The starting design is a 69-residue minibinder with two helices and a loop at either end. Its target is an (S)-ureidoglycine aminohydrolase cupin domain-containing protein from Sphingomonadaceae, possibly a single domain of it. Every structure and outcome here comes from prediction, with nothing measured in a laboratory.

Target: MAAIKFMARQAFDALGEGKPVPEPLGVPVSHVRSMSQPSSSAAGTRCGVWECTPGRWRRQITQAEFCHFLEGDCTFEPEDGEPVVINGGDVIYFPENSLGVWDVRETCRKIFILFDESATA

Starting design: QKKKKFSKEFFEELAEGFQELYADYLKSAQTKDPKKQKEAWQKFFDRMAELFAKLAKKHGIKLKGLSFQ

Co-folded model of the target and the binder:
């Protein structure tokens, strides 16, 4: 009898088919499906869900972001700084304009919130 | 090198809250009706943002444009 995991997949099935990432760095080519919406209860934020299949690809994370990874095995290799190894259950903070490479080894699924961290008084 | 603007306690509280909200969302997302699924996502995302704002205020974190209640 095989174990069946429904929770993360069920949340993402409504997104439809994934699309290839724009800047792949080889094969396999990661495919992403995601959904996000601006918040009605906390102005200045956008929340969503994201799924990425295995592959390496270049990414700029333009807004600051908190990610709660539900499952997966990946590394974000920033251009400036130490690589961040990520597994299910991890919470990651990305500063705005984090440039780097995703190295996804097992399909990752996360929930996230985007926000502006630049303070202007 | 990443600077530690946010405390370990903030991360832990946020992660715990997000897990609870996601579990609640999955219960409401068992419907196959696309309209109700979209409504469940919207509620889930609103609750995430509300929790984030509440915890940021609790921990004295000031963010541009973020409103607290």

Both binder helices lie against a largely hydrophobic face of the target's strands. In the first helix, Phe11, Leu14, Phe18 and Tyr22 run across target Tyr93, Phe66, Ile113, Ile111 and Leu70. In the second, Trp41, Phe45, Met48 and Phe52 stretch from target Leu15 and Met35, past Cys47, to Phe115. Below, residues belong to the binder unless identified as the target's.

## Trial 1: Positions 6, 25 and 41

The edits are phenylalanine 6 to tryptophan, tyrosine 25 to phenylalanine and tryptophan 41 to isoleucine. Predicted binding is far weaker, and the model cannot place the variant reliably.

In the starting design, Phe6 in the opening loop rests on target Tyr93 and Phe115, first-helix Tyr25 meets target Ala11, and Trp41 covers target Leu15 and Met35. Tryptophan may crowd the first site, or isoleucine may underfill the last.

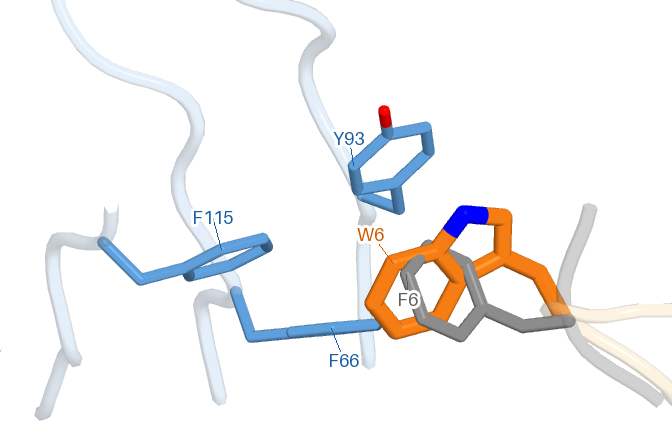
Phenylalanine 6 to tryptophan, overlaid on the earlier pose near target Phe66, Tyr93 and Phe115, with the old side chain gray, the new one orange and target residues blue. These views use one predicted model apiece and draw its polar contacts as dashes; the description keeps to bonds found in a majority of the models.

## Trial 2: Positions 22, 48, 52 and 66

With tyrosine 22 to glutamate, methionine 48 to leucine, phenylalanine 52 to leucine and leucine 66 to isoleucine, predicted binding is much weaker. No dependable complex emerges.

Glutamate brings a charge to where Tyr22 meets target Leu70 and Ile111, which offer nothing to balance it. The two new leucines also shorten the second helix's reach toward target Cys47 and Phe115. Either could matter more than reshaping Leu66, a tail residue beside target Ala42.

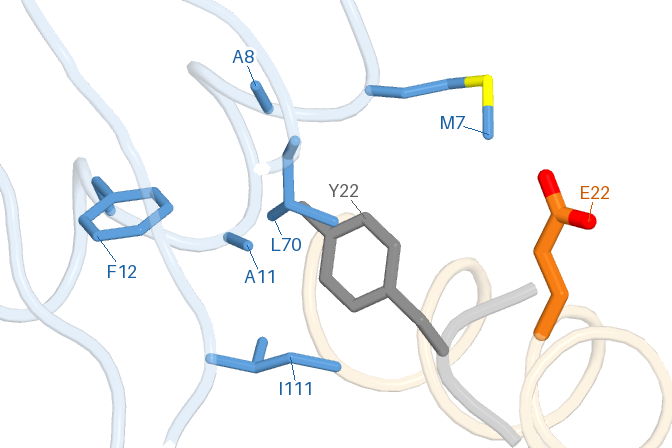
Tyrosine 22 to glutamate, overlaid on the earlier pose near target Phe12, Leu70 and Ile111.

## Trial 3: Positions 30, 48 and 64

This trial combines glutamine 30 to threonine, methionine 48 to phenylalanine and lysine 64 to alanine. Predicted binding is again far weaker, with the binder's placement uncertain.

Flexible Met48 fits against target Cys47, Ile111 and Phe112, where a rigid ring may not. Alanine also removes the tail lysine next to acidic target Asp116. Gln30, between the helices, has no lasting target contact to lose.

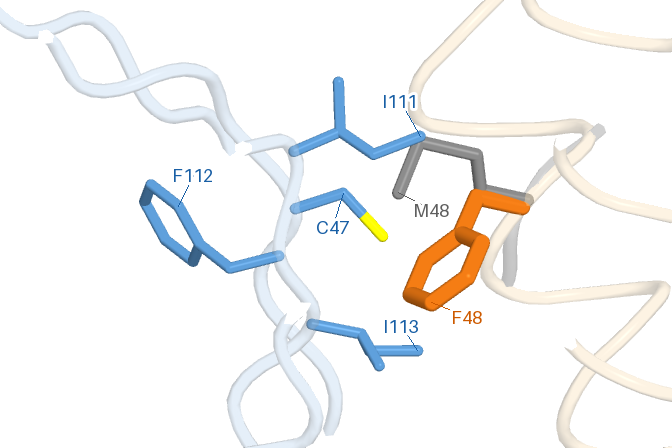
Methionine 48 to phenylalanine, overlaid on the earlier pose near target Cys47, Ile111, Phe112 and Ile113.

## Trial 4: Positions 6, 26, 42 and 52

Phenylalanine 6 to tyrosine, leucine 26 to phenylalanine, glutamine 42 to leucine and phenylalanine 52 to lysine together give much weaker predicted binding. The model finds no convincing arrangement.

Lysine is a plausible culprit, since it puts a charge where Phe52 covers hydrophobic target Ile113 and Phe115. However, Phe6 also gains a hydroxyl, first-helix Leu26 grows beside target Met7, and second-helix Gln42 loses its polarity near target Gln37.

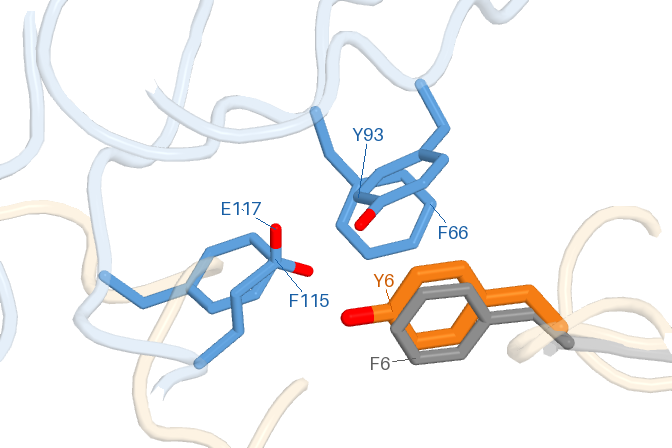
Phenylalanine 6 to tyrosine, overlaid on the earlier pose near target Phe66, Tyr93, Phe115 and Glu117.

## Trial 5: Positions 6, 18 and 22

Next come phenylalanine 6 to tyrosine, phenylalanine 18 to arginine and tyrosine 22 to aspartate. Predicted binding is far weaker, leaving no trustworthy structure and the starting design still in place.

Phe18 and Tyr22 cover target Ile111, Ile113 and Leu70 from successive helical turns. Burying two charges there would probably be costly. Tyr6 has now appeared in two much weaker variants, but both carry other likely causes.

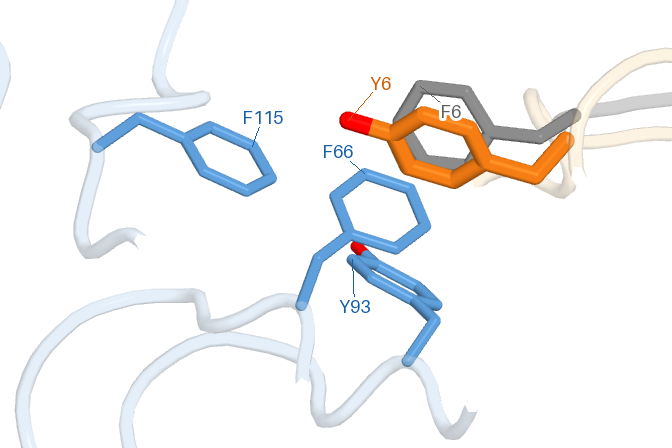
Phenylalanine 6 to tyrosine, overlaid on the earlier pose beside target Phe66, Tyr93 and Phe115.

## Trial 6: Positions 22, 44 and 46

The edits are tyrosine 22 to phenylalanine, phenylalanine 44 to leucine and aspartate 46 to glutamate. Predicted binding is stronger, and all three carry forward.

Phe22 keeps the contacts with target Leu70 and Ile111 while shedding a hydroxyl, which may suit that nonpolar patch. In the second helix, Leu44 gives up target Ile111, and position 46 trades a faint touch on target Ser41 for one on target Gln37. Nearby, Trp41 gains a hydrogen bond to the backbone of target Ala11, Gln37 reaches that same alanine, and Lys38 meets target Met35. The gain may come from this closer seating, though no single edit can claim it.

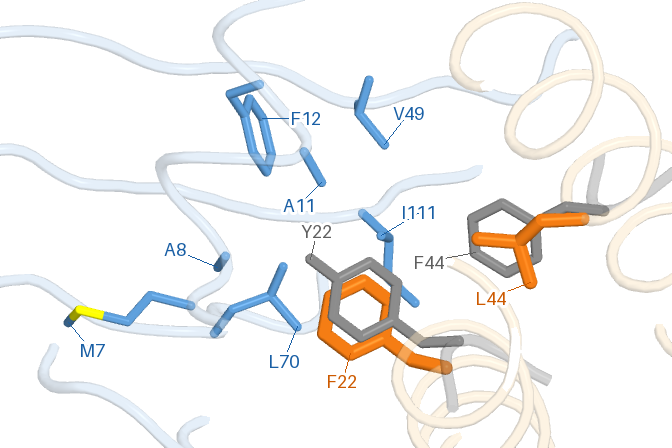
Tyrosine 22 to phenylalanine and phenylalanine 44 to leucine, with target Phe12, Val49, Leu70 and Ile111.

## Trial 7: Positions 22, 42 and 52

Phenylalanine 22 to tryptophan, glutamine 42 to phenylalanine and phenylalanine 52 to leucine make predicted binding far weaker. The variant has no reliable placement.

In the best design so far, Phe22 meets target Leu70 and Ile111, Gln42 lies against target Met35 and Gln37, and Phe52 spans target Thr45, Ile113 and Phe115. Two side chains grow while one shrinks, so this trial alone cannot distinguish crowding from lost coverage.

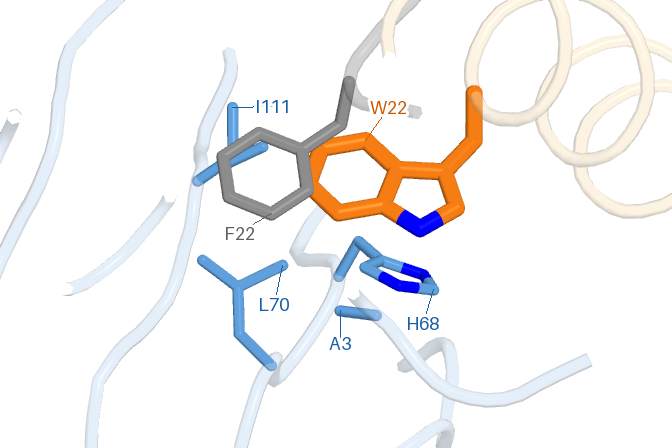
Phenylalanine 22 to tryptophan, overlaid on the earlier pose near target His68, Leu70 and Ile111.

## Trial 8: Positions 11, 48 and 52

After phenylalanine 11 to methionine, methionine 48 to leucine and phenylalanine 52 to leucine, predicted binding is weaker.

Met11 keeps target Phe66 but loses Tyr93. Leu48 keeps target Ile111 and gains Ile113, but leaves Cys47 and Phe112. Leu52 abandons target Thr45 and Phe115 for Phe66, while holding Ile113. Phe6 also comes off target Phe115. The replacements are all hydrophobic, which suggests that this surface needs reach and shape as well.

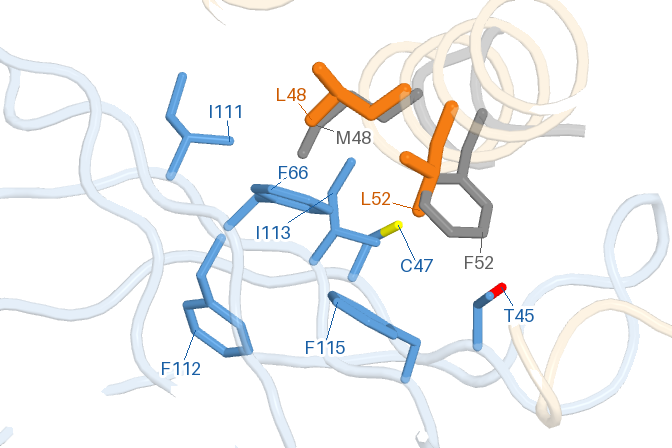
Methionine 48 to leucine and phenylalanine 52 to leucine, with target Cys47, Phe66, Ile111, Ile113 and Phe115.

## Trial 9: Positions 18, 21 and 46

This trial makes phenylalanine 18 to methionine, leucine 21 to alanine and glutamate 46 to aspartate. Predicted binding is about the same, and the edits are not kept.

Met18 still covers target Ile111 and Ile113 but loses Phe66, so a ring appears dispensable here. First-helix position 21 stays off the target with either residue. Asp46 forms a hydrogen bond to target Gln37, while Trp41 loses its bond to target Ala11, changes that may offset each other.

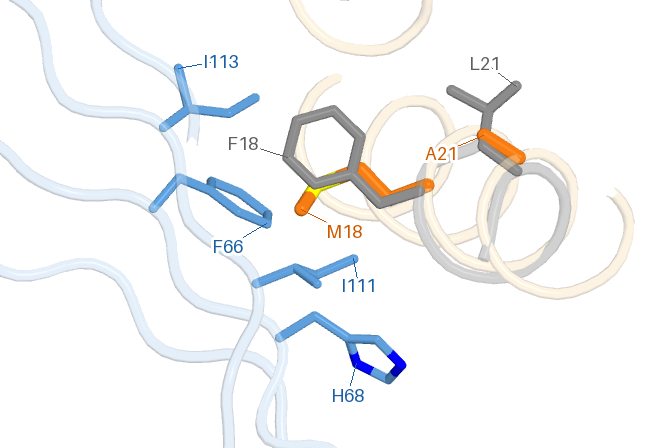
Phenylalanine 18 to methionine and leucine 21 to alanine, with target Phe66, His68, Ile111 and Ile113.

## Trial 10: Positions 46, 52 and 53

Glutamate 46 to aspartate, phenylalanine 52 to leucine and alanine 53 to lysine yield weaker predicted binding.

The binder settles differently. Asp46 hydrogen-bonds to target Ser39, Ser40 and Ser41, while second-helix Lys53 loses the alanine's light contact with target Ser41 and Ala42. As in trial 8, Leu52 moves toward target Phe66, and both it and Phe6 leave target Phe115. The repeated pattern implicates Leu52, and the extra hydrogen bonds do not appear to compensate.

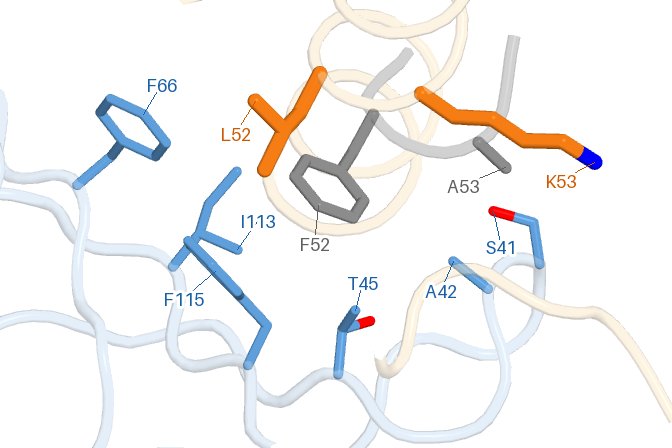
Phenylalanine 52 to leucine and alanine 53 to lysine, with target Ser41, Thr45, Phe66, Ile113 and Phe115.

## Trial 11: Positions 38, 52 and 64

The edits are lysine 38 to tyrosine, phenylalanine 52 to arginine and lysine 64 to valine. Predicted binding is much weaker, and the model cannot settle on a complex.

Like lysine earlier, Arg52 brings a charge to the site on target Ile113 and Phe115, a likely mismatch. Replacing second-helix Lys38 beside target Met35, or Lys64 near target Asp116, could contribute too.

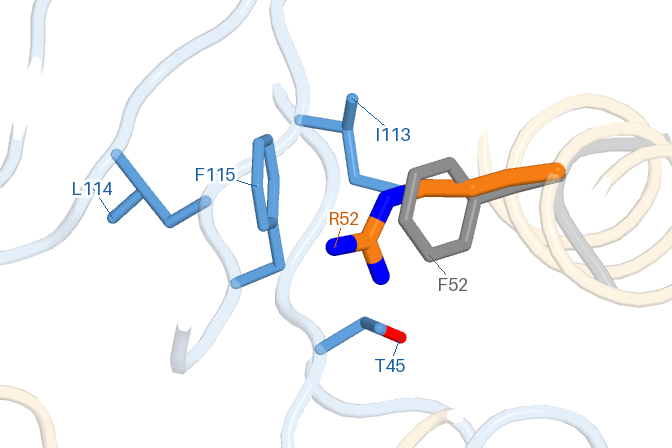
Phenylalanine 52 to arginine, overlaid on the earlier pose near target Thr45, Ile113 and Phe115.

## Trial 12: Positions 38, 42 and 49

Three second-helix edits, lysine 38 to histidine, glutamine 42 to lysine and alanine 49 to valine, leave predicted binding weaker.

His38 only grazes target Met35, which Lys38 rests against. Lys42 loses that methionine too, along with the backbone hydrogen bond to target Gln37. Val49 presses on target Ser39, where alanine lightly touches several residues. Its bulk may lift the helix, since Trp41 loses its bond to target Ala11 and Phe52 leaves target Thr45.

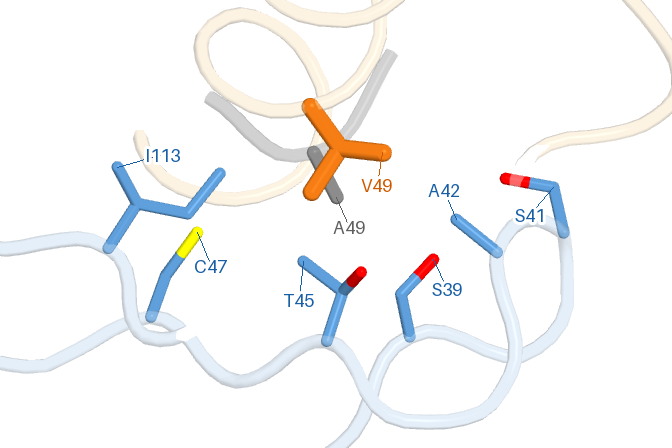
Alanine 49 to valine, with target Ser39, Ala42, Thr45 and Cys47.

## Trial 13: Positions 22, 25 and 42

With phenylalanine 22 to tryptophan, tyrosine 25 to phenylalanine and glutamine 42 to phenylalanine, predicted binding is stronger. This becomes the best design so far.

Trp22 retains target Leu70 and Ile111 and extends to Ala8. Phe25 sits firmly on target Ala11, which the tyrosine only brushes. Phe42 preserves the contacts with target Met35 and Gln37, including the backbone hydrogen bond, and Glu46 gains hydrogen bonds to target Ser40 and Ser41.

Trial 7 also has Trp22 and Phe42, so those residues are not inherently unsuitable. The difference lies in keeping Phe52, adding Phe25, or both.

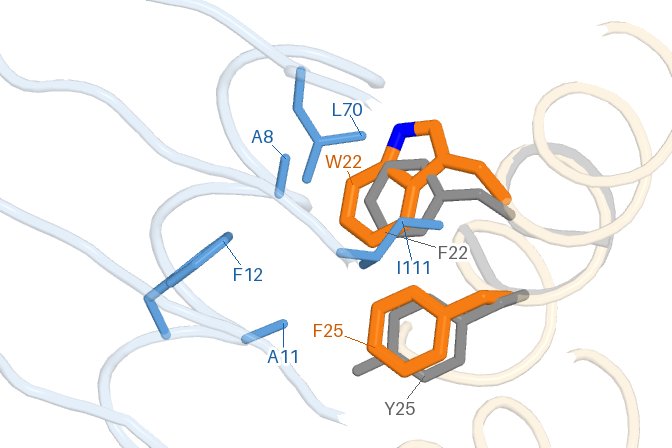
Phenylalanine 22 to tryptophan and tyrosine 25 to phenylalanine, with target Ala8, Ala11, Leu70 and Ile111.

## Trial 14: Positions 11, 45 and 46

Next are phenylalanine 11 to isoleucine, phenylalanine 45 to valine and glutamate 46 to glutamine. Predicted binding is far weaker.

Ile11 retains target Phe66 but loses Val91, Ile92 and Tyr93. Val45 keeps target Gln37 and Cys47 but loses Met35, Gly48 and Val49. Glycine leaves room on a strand that a ring can fill and valine probably cannot. Gln46 drops the hydrogen bonds to the target serines, and Phe42 loses target Met35 and its backbone bond, so both helices are affected.

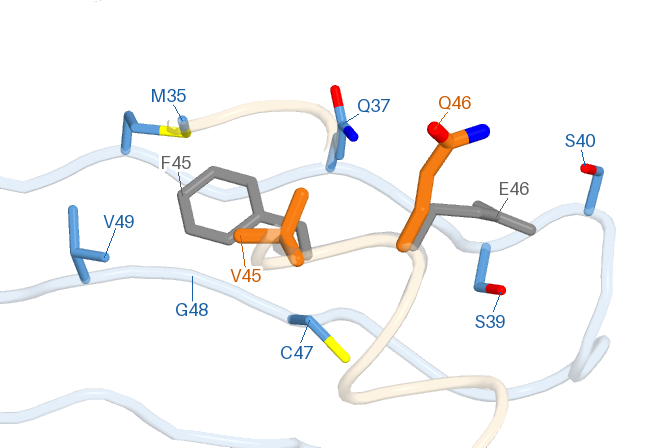
Phenylalanine 45 to valine and glutamate 46 to glutamine, with target Met35, Gln37, Ser40, Cys47, Gly48 and Val49.

## Trial 15: Positions 18, 26, 50 and 66

Phenylalanine 18 to methionine, leucine 26 to glutamate, glutamate 50 to lysine and leucine 66 to isoleucine give stronger predicted binding. All four are kept.

Met18 holds target Ile111 and Ile113 and exchanges His68 for Phe66. Glu26 gives up target Ile4 and only skims Ala8, while second-helix position 50 remains marginal beside target Ser41. Ile66 loses a backbone hydrogen bond to target Ala43. Elsewhere, Phe45 gains target Ser36 and Gln37 gains target Ala11 and Ala14, but Glu46 loses its serine bonds.

These mixed changes do not clearly explain the result. Met18 also appears in trial 9 with no net gain, so it cannot simply take the credit.

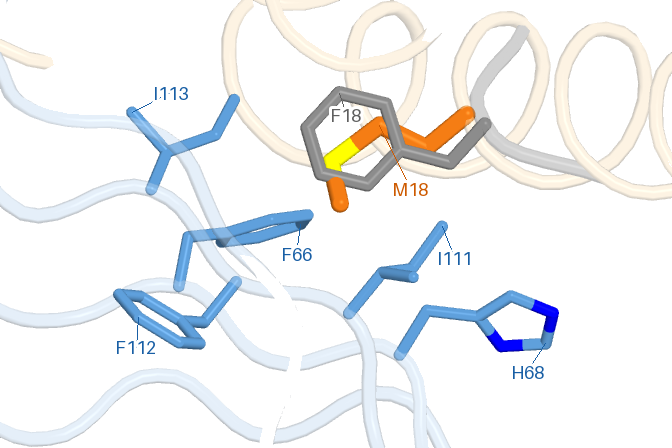
Phenylalanine 18 to methionine, with target Phe66, His68, Ile111 and Ile113.

## Trial 16: Positions 5, 25 and 67

The edits are lysine 5 to isoleucine, phenylalanine 25 to isoleucine and serine 67 to aspartate. Predicted binding comes out weaker.

In the opening loop, Ile5 still touches target Glu117 but lacks a complementary charge and loses target Ala119. Ile25 no longer reaches target Ala11, and Asp67 in the tail loses a slight contact with target Ser41. Trp22 also leaves target Ile111, hinting that the first helix has loosened. A new salt bridge from Lys2 to target Glu96 does not appear to make up for this.

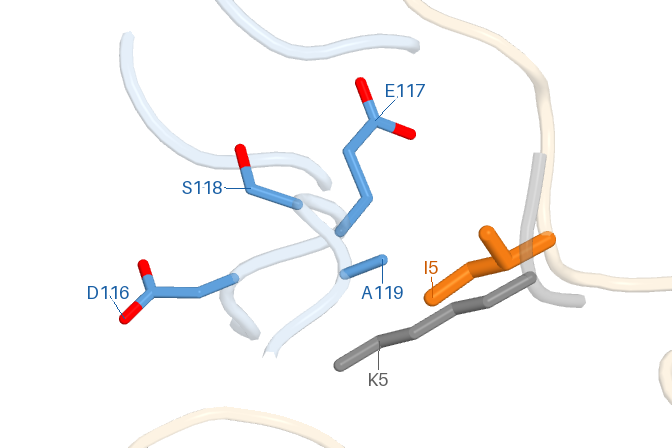
Lysine 5 to isoleucine, with target Asp116, Glu117, Ser118 and Ala119.

## What the target favors

The overall best is the design from trial 15, with a confidently modelled interface and far stronger predicted binding than the start. It carries Met18, Trp22, Phe25, Glu26, Phe42, Leu44, Glu46, Lys50 and Ile66.

Final design: QKKKKFSKEFFEELAEGMQELWADFEKSAQTKDPKKQKEAWFKLFERMAKLFAKLAKKHGIKLKGISFQ

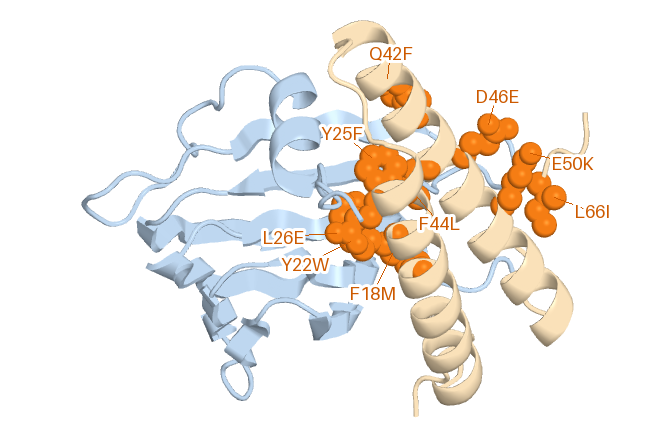
The whole final complex, with the target pale blue, the binder pale orange and side chains that differ from the start as orange spheres.

The predictions favor broad hydrophobic coverage of the target's strands, although every edit was tested alongside others. Phe11 spans target Phe66, Tyr93 and Phe115, Phe45 fills the space over target Cys47, Gly48 and Val49, and Phe52 covers target Ile113 and Phe115. Every variant replacing one of these rings has weaker predicted binding. The same holds for Phe6, Trp41 and Met48, with Trp41 supplying both bulk and a hydrogen bond to the target's backbone.

Over target Ile111, the predictions favor methionine or phenylalanine at position 18 and an aromatic ring at 22. Phenylalanine suits position 25 against target Ala11 and position 42 against target Met35, while 49 seems best left small. Charge fits at the rim, where Lys5 lies by target Glu117 and Lys64 forms a salt bridge with target Asp116. The predictions argue against charges at 18, 22 or 52, against shrinking the central rings, and against trading hydrophobic coverage for peripheral hydrogen bonds.